# A nanobody against a DUF5069 domain

An arginine sits on one of this target's helices, flanked by valines and close to a glutamate, putting charge right beside a hydrophobic patch. Neighbouring loops and another helix complete the site. The target is a DUF5069 domain-containing protein from the Terrabacteria group, and the binder is a nanobody. Every structure and change in binding described here is a computed prediction, not a measurement.

Target sequence: MSPENNSSSEEEFQPRPRDLVIGGIPWIARMSDKARAKANGSIGEYIYPCPVDRRVLAELGISAEEFLAMSVQVETDAALVEQVRERRQNPPEAVDA

Starting nanobody: QVQLQESGGGLVQAGGSLRLSCAASGTISVILRSGWYRQAPGKERELVAGINFFGRTNYADSVKGRFTISRDNAKNTVYLQMNSLKPEDTAVYYCAVEAIGPGPDSPLSLYWGQGTQVTVSS

Co-folded model of the target and the binder:
């Protein structure tokens, strides 16, 4: 075990900002960071899917499990955007209250 | 903090048209969905039309083919084009926006306009 080789960058997960838009789609940059962090056990105190994640996923018509799989599969934001656009086929789920 | 201002309501004869506008102002980070709701006297408020950040639209069955929702992101404005109006379309129309504020702790919030009256005479 070599604590000196365990740099601090691996201990400080932070997702990208709440207002970052990629490919005209809000939130998915941040949400994909959290999804990947959950998949690899590094998410820390962040939550995936959090309440905002669930709302965005509903508008996209994509489940939290599907989005996590997409996020792990792709290596770039452009590829993520393409996957999200290709998977969207359904109308928004019950957003009326 | 977001403020919504509706305009474009009024009195029109059956078969006529109106265009409603809803301008959003204030501090807006991200709009997820915009929509129009209406409430006739003695009835519950109902969704008329919605548009999300993808541009996907949805409509109440009673207005499909007659109403069209659209948005202008540069002006933070959403529109409702209402054609072939019927007396049963008479109601107060409300704009609603679901948005995330710019602050680091801003929640996802639902904002409402004050409403604009639409009256369709036979």
């Amino acid at each position: 075990m070599s604590p000196e080789n365990n740099s601090s960058s691996e201990e400080e997960f932070q997702p990208r900002p709440r207002d970052l838009v990629i490919g005209g789609i809000p939130w998915i940059a941040r949400m994909s960071d959290k999804a990947r962090a959950k998949a690899n056990g590094s998410i820390g105190e962040y939550i995936y899917p959090c309440p905002v994640d669930r709302r965005v996923l509903a508008e996209l018509g994509i489940s939290a499990e599907e989005f996590l799989a997409m996020s792990v599969q792709v290596e770039t934001d452009a590829a993520l955007v393409e996957q999200v656009r290709e998977r969207r086929q359904n109308p928004p789920e019950a957003v009326d209250a | 903090q977001v403020q919504l201002q509706e305009s474009g309501g009024g009195l029109v004869q059956a078969g006529g048209s109106l265009r409603l506008s809803c301008a959003a102002s204030g501090t807006i980070s991200v709009i997820l969905r915009s929509g129009w709701y209406r409430q006739a006297p003695g009835k519950e408020r109902e969704l008329v039309a919605g548009i999300n950040f993808f541009g996907r639209t949805n409509y109440a069955d009673s207005v499909k083919g007659r109403f069209t929702i659209s948005r202008d992101n540069a002006k933070n404005t959403v529109y409702l084009q209402m054609n072939s109006l019927k007396p049963e379309d008479t109601a107060v129309y409300y704009c609603a926006v679901e948005a995330i504020g710019p602050g680091p702790d801003s929640p996802l919030s639902l904002y409402w306009g004050q409403g604009t009256q639409v009256t369709v005479s036979s």

Numbering runs sequentially along each chain, with no antibody scheme. Each variant is built on the best design so far, the incumbent, and compared with it. Substitutions are always in the binder.

## CDR2 and the patch around L60

The first substitution is F54L, where the phenylalanine rests against the target's I25, L60 and R88. The variant is predicted to bind more tightly and becomes the incumbent. Leucine keeps L60 and R88 but lets go of I25, so a smaller, flexible hydrophobic group may simply fit better.

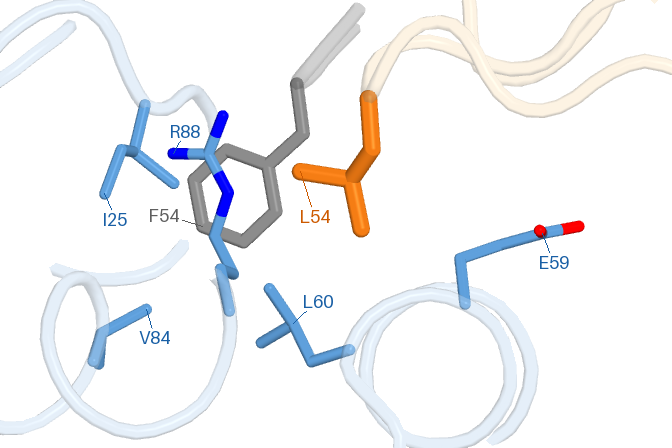
F54L near the target's I25, L60 and R88, with the old side chain gray, the new one orange and target residues blue. Only one of the repeated predictions is pictured each time, with dashes for its possible hydrogen bonds; the text goes by what most predictions agree on, which may be fewer bonds.

Next come F53Q, L54Q and G103L. F53 covers the target's P26, V56, E59 and L60, L54 meets L60 and R88, and G103 in CDR3 grazes R18. Predicted binding is far weaker, and the complex cannot be modelled reliably. Putting two polar amides on a largely hydrophobic patch is a plausible cause.

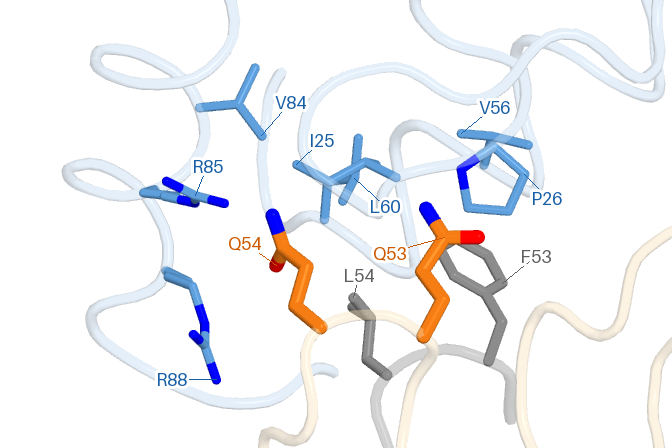
F53Q and L54Q near the target's P26, V56, L60 and R88.

L54N alters the same contact with L60 and R88, while P104I replaces a proline whose backbone hydrogen-bonds to the target's R18. This pair is predicted to bind much more weakly, with no trustworthy placement. Lost hydrophobic packing or a loosened CDR3 could be responsible.

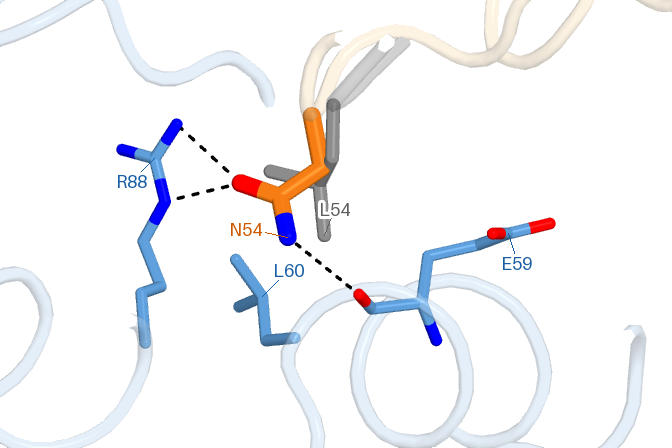
L54N beside the target's E59, L60 and R88.

N52H changes a hydrogen-bond partner of the target's E59, and F53V shrinks the ring spanning P26 to L60. Predicted binding drops steeply and the pose is uncertain. Valine probably cannot cover the same surface, though histidine may also crowd the loop.

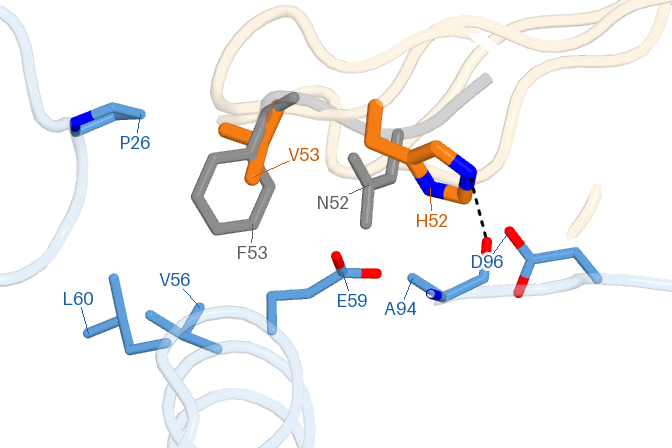
F53V and N52H near the target's P26, V56, E59 and L60.

F53Y adds a hydroxyl to that ring, and E98T removes CDR3's salt bridge to the target's R55. The variant is predicted to bind more weakly. Without a dependable pose, the two effects cannot be untangled.

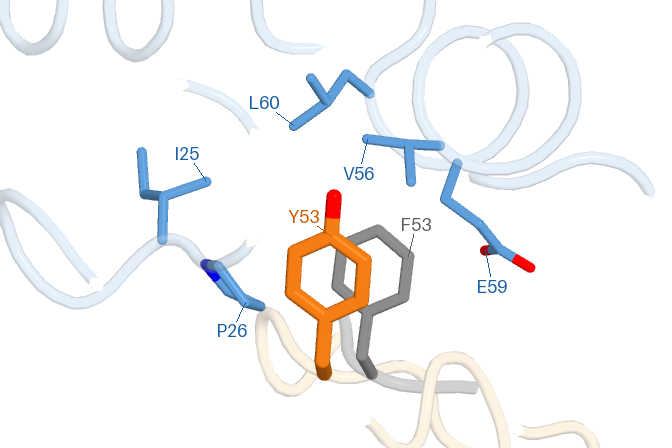
F53Y among the target's P26, V56, E59 and L60.

S29D changes a CDR1 serine lying against the target's D19, and L54Y returns a ring to the contact with L60 and R88. Weaker binding is predicted. Tyrosine keeps both partners and hydrogen-bonds to the backbone of E59, but D29 now sits beside another negative charge. Repulsion, or the extra bulk at 54, may outweigh the new bond.

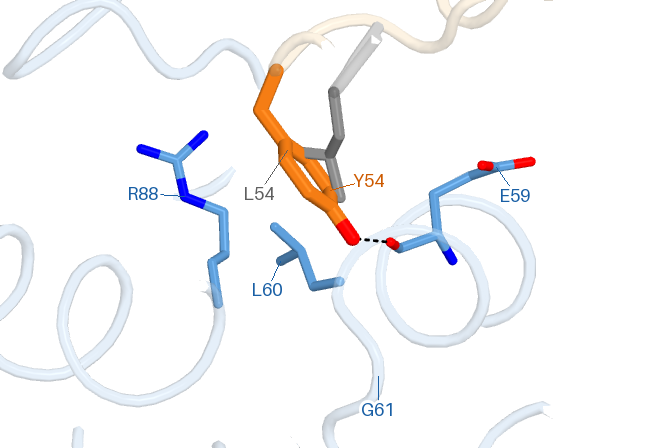
L54Y next to the target's E59, L60 and R88.

## The charged edges and CDR1

L54I reshapes the side chain on L60 and R88, while E98Y replaces the salt-bridge partner of R55. Predicted binding is essentially unchanged, so the incumbent stays. Isoleucine keeps both contacts and adds a backbone hydrogen bond with R88, and tyrosine lies against R55. That packing may stand in for the charge pair, or the substitutions may offset each other.

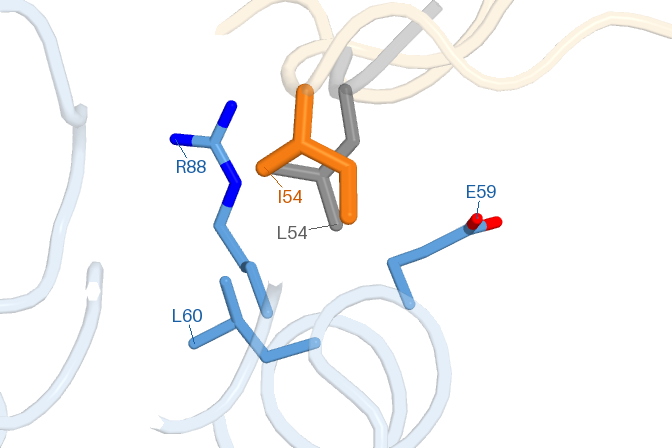
L54I with the target's E59, L60 and R88.

G103R and S106D both concern the target's R18, which G103 brushes and S106 holds through a backbone hydrogen bond. The variant is predicted to bind about as well as the incumbent and is set aside. Both new residues make backbone hydrogen bonds with R18, but the aspartate forms no salt bridge, suggesting that the added charges contribute little.

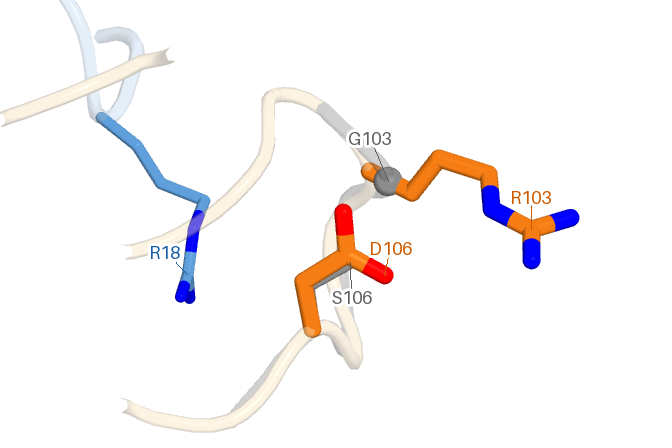
S106D and G103R around the target's R18.

S29R, V30L and F53Y change the residues on the target's D19, on P26 and W27, and on the patch around V56, respectively. Binding is predicted to be far weaker, and no convincing pose emerges. Enlarging two side chains that share P26 may crowd it.

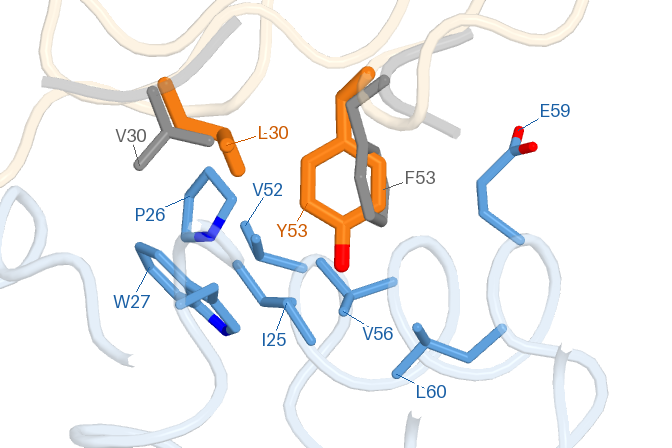
F53Y and V30L near the target's P26, W27 and V56.

## Around V52, R55 and the R18 loop

I100V trims a side chain on the target's W27 and V52, and S109K changes a residue with no lasting target contact. The pair is predicted to bind more tightly and is carried forward. Valine keeps both partners, while lysine makes no stable contact. The binder's S106 now reaches W27 and V52, and its L108 reaches V52, so the smaller residue may let CDR3 settle closer.

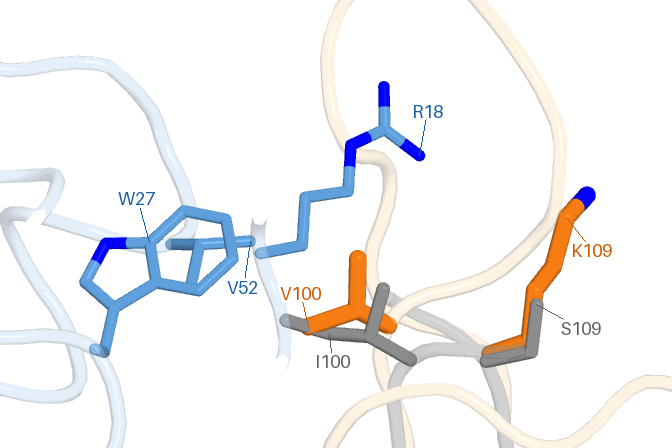
I100V and S109K, with the target's R18, W27 and V52.

L32F enlarges a CDR1 residue on the target's R55 and V56, while L108I reshapes one on V52 and R55. Tighter binding is predicted, making this the incumbent. Both keep their partners, although the binder's N52 loses its hydrogen bond to E59, and V100 and S106 leave W27. A better fit around the arginine's hydrocarbon stem is possible, but the contacts alone do not explain the gain.

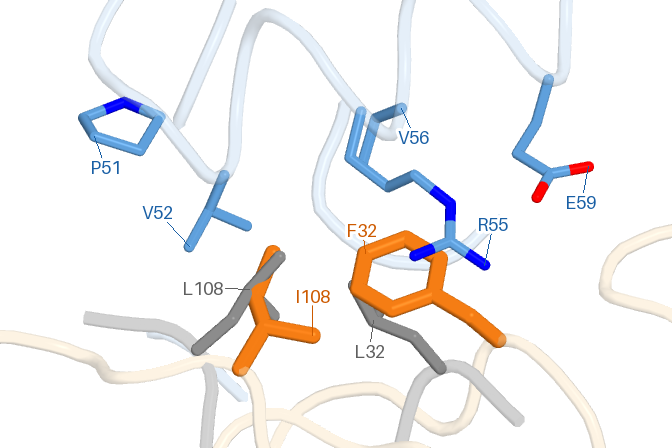
L32F and L108I along the target's V52, R55 and V56.

S29A, G101A and P102L follow. S29 now rests on the target's R18, G101 just brushes it, and P102 has no consistent partner. This variant is predicted to bind more tightly and takes over. The alanines keep their predecessors' contacts, while L102 lies against R18 and D19 and makes a backbone hydrogen bond to R18, as S106 again does. Replacing proline frees a backbone NH and changes the loop's shape, which may help, though no substitution is tested alone.

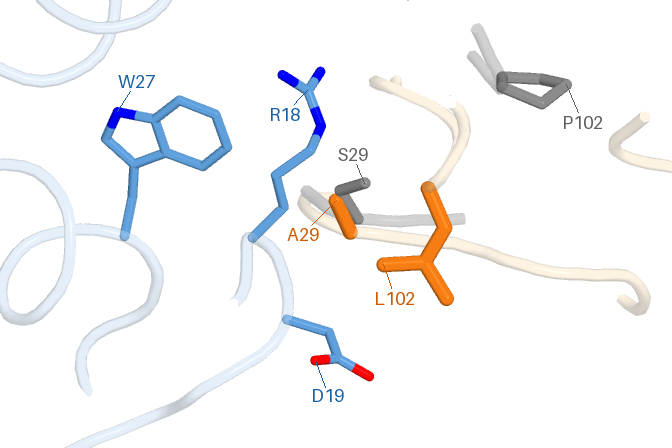
S29A and P102L near the target's R18, D19 and W27.

F53K puts a charge in place of the ring on P26, V56, E59 and L60, and V100Y enlarges the contact with V52. The prediction is much weaker binding, with the placement in doubt. Lysine probably suits the hydrophobic patch poorly despite nearby E59, and tyrosine may be too large.

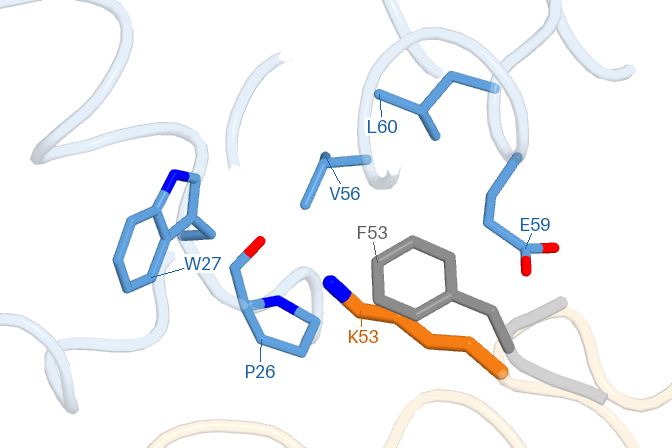
F53K laid onto the incumbent's pose, near the target's P26, V56, E59 and L60.

I108F alone changes the residue against the target's V52 and R55. It is predicted to bind far more weakly. The ring keeps V52 but loses R55. The binder's N52 regains its bond to E59, and a backbone bond to R18 shifts from L102 to G103, hinting that the added bulk displaces CDR3.

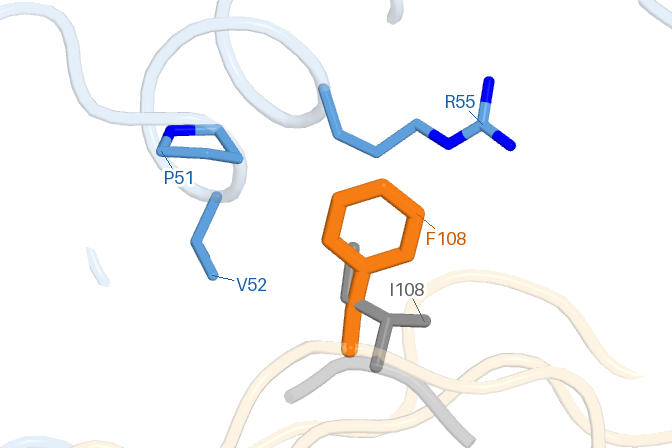
I108F beside the target's P51, V52 and R55.

## The helix face and its flanking loops

F53Y returns at the patch around V56, now with I108D at the contact with V52 and R55. Predicted binding weakens. Tyrosine hydrogen-bonds to the backbone of P26 but leaves V56, and aspartate forms a salt bridge with R55 but leaves V52. The new polar bonds apparently fail to repay the lost hydrophobic packing.

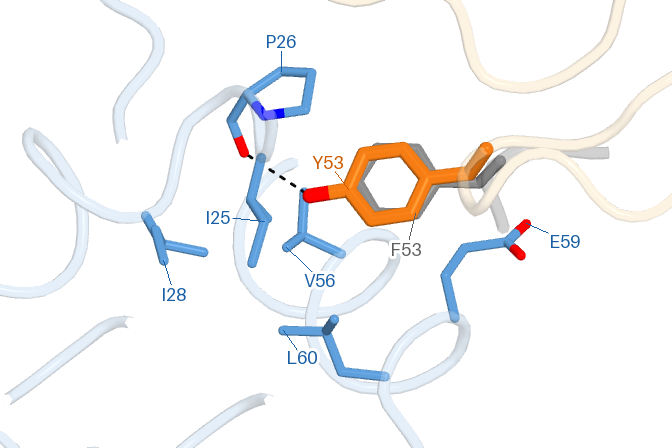
F53Y near the target's P26, V56, E59 and L60.

E98H, by itself, replaces the glutamate paired with the target's R55. The variant is predicted to bind much more weakly. Histidine hardly reaches R55, and a restored bond from the binder's N52 to E59 does not compensate. Given the earlier tyrosine result, the likely problem is losing the salt bridge without gaining packing in return.

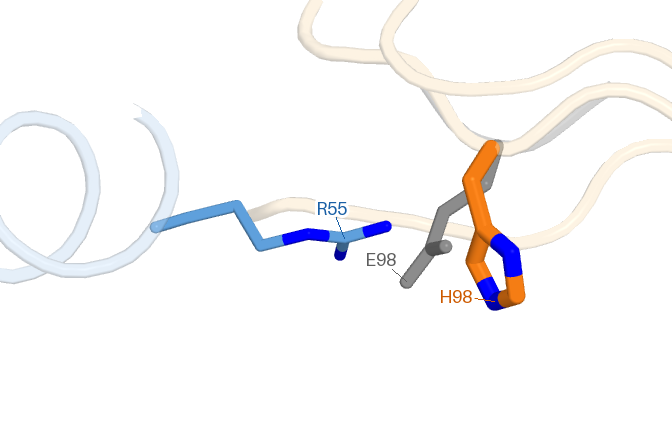
E98H beside the target's R55.

N52P and G103L replace residues that only skim the target's E59 and R18, respectively. The pair is predicted to bind more tightly and becomes the incumbent. Proline has no steady contact, and leucine still only skims R18. The binder's A101 gains a backbone hydrogen bond to R18, while F53 leaves L60. The benefit may come from loop shape, with proline stiffening CDR2, but the contacts do not settle it.

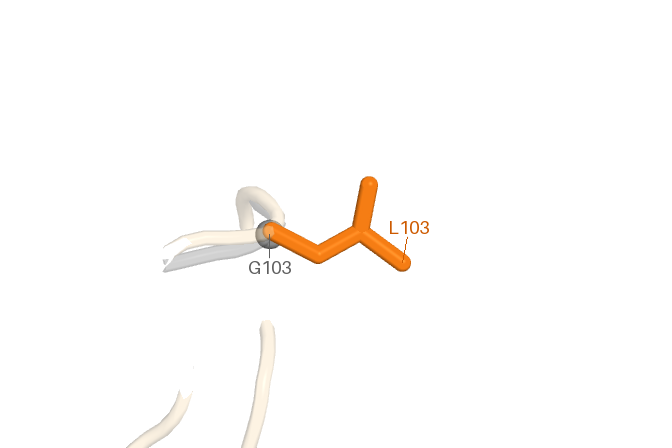
G103L, with no target residue close enough to be drawn.

## The whole interface

That variant is the best overall. It carries S29A, L32F, N52P, F54L, I100V, G101A, P102L, G103L, L108I and S109K, and is predicted to bind far more tightly than the starting nanobody, with a confidently modelled interface.

Final nanobody: QVQLQESGGGLVQAGGSLRLSCAASGTIAVIFRSGWYRQAPGKERELVAGIPFLGRTNYADSVKGRFTISRDNAKNTVYLQMNSLKPEDTAVYYCAVEAVALLPDSPIKLYWGQGTQVTVSS

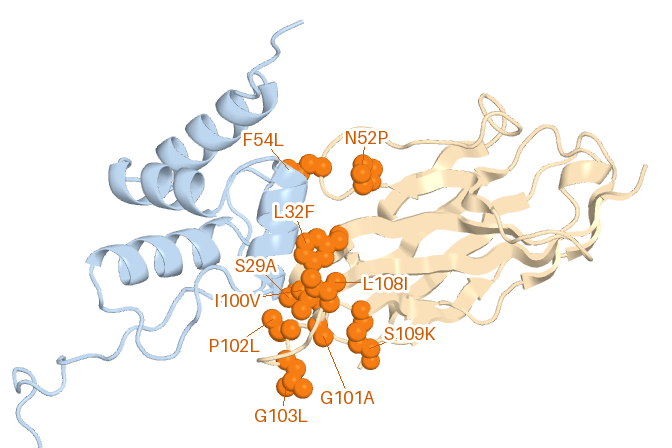
The final complex, with the target pale blue, the binder pale orange and side chains that differ from the start as orange spheres.

The predictions favor hydrophobic cover over the target's P26, V52 and V56. In the binder, that means phenylalanine at 53, a medium aliphatic residue at 54 toward R88, and compact branched side chains at 30 and 100. The target's R55 is best served by a salt bridge from E98, with F32 and I108 packed alongside. Its R18 is held mainly through backbone hydrogen bonds from binder positions 101, 102 and 106.

They disfavor a bulky ring at 108 and removing E98 without replacing its contact. Every variant that changes F53 also fares worse, as do those with a polar residue at 54 or an acid facing D19, though all of these carry other substitutions. Above all, the predictions argue against giving up hydrophobic packing just to add a hydrogen bond or salt bridge.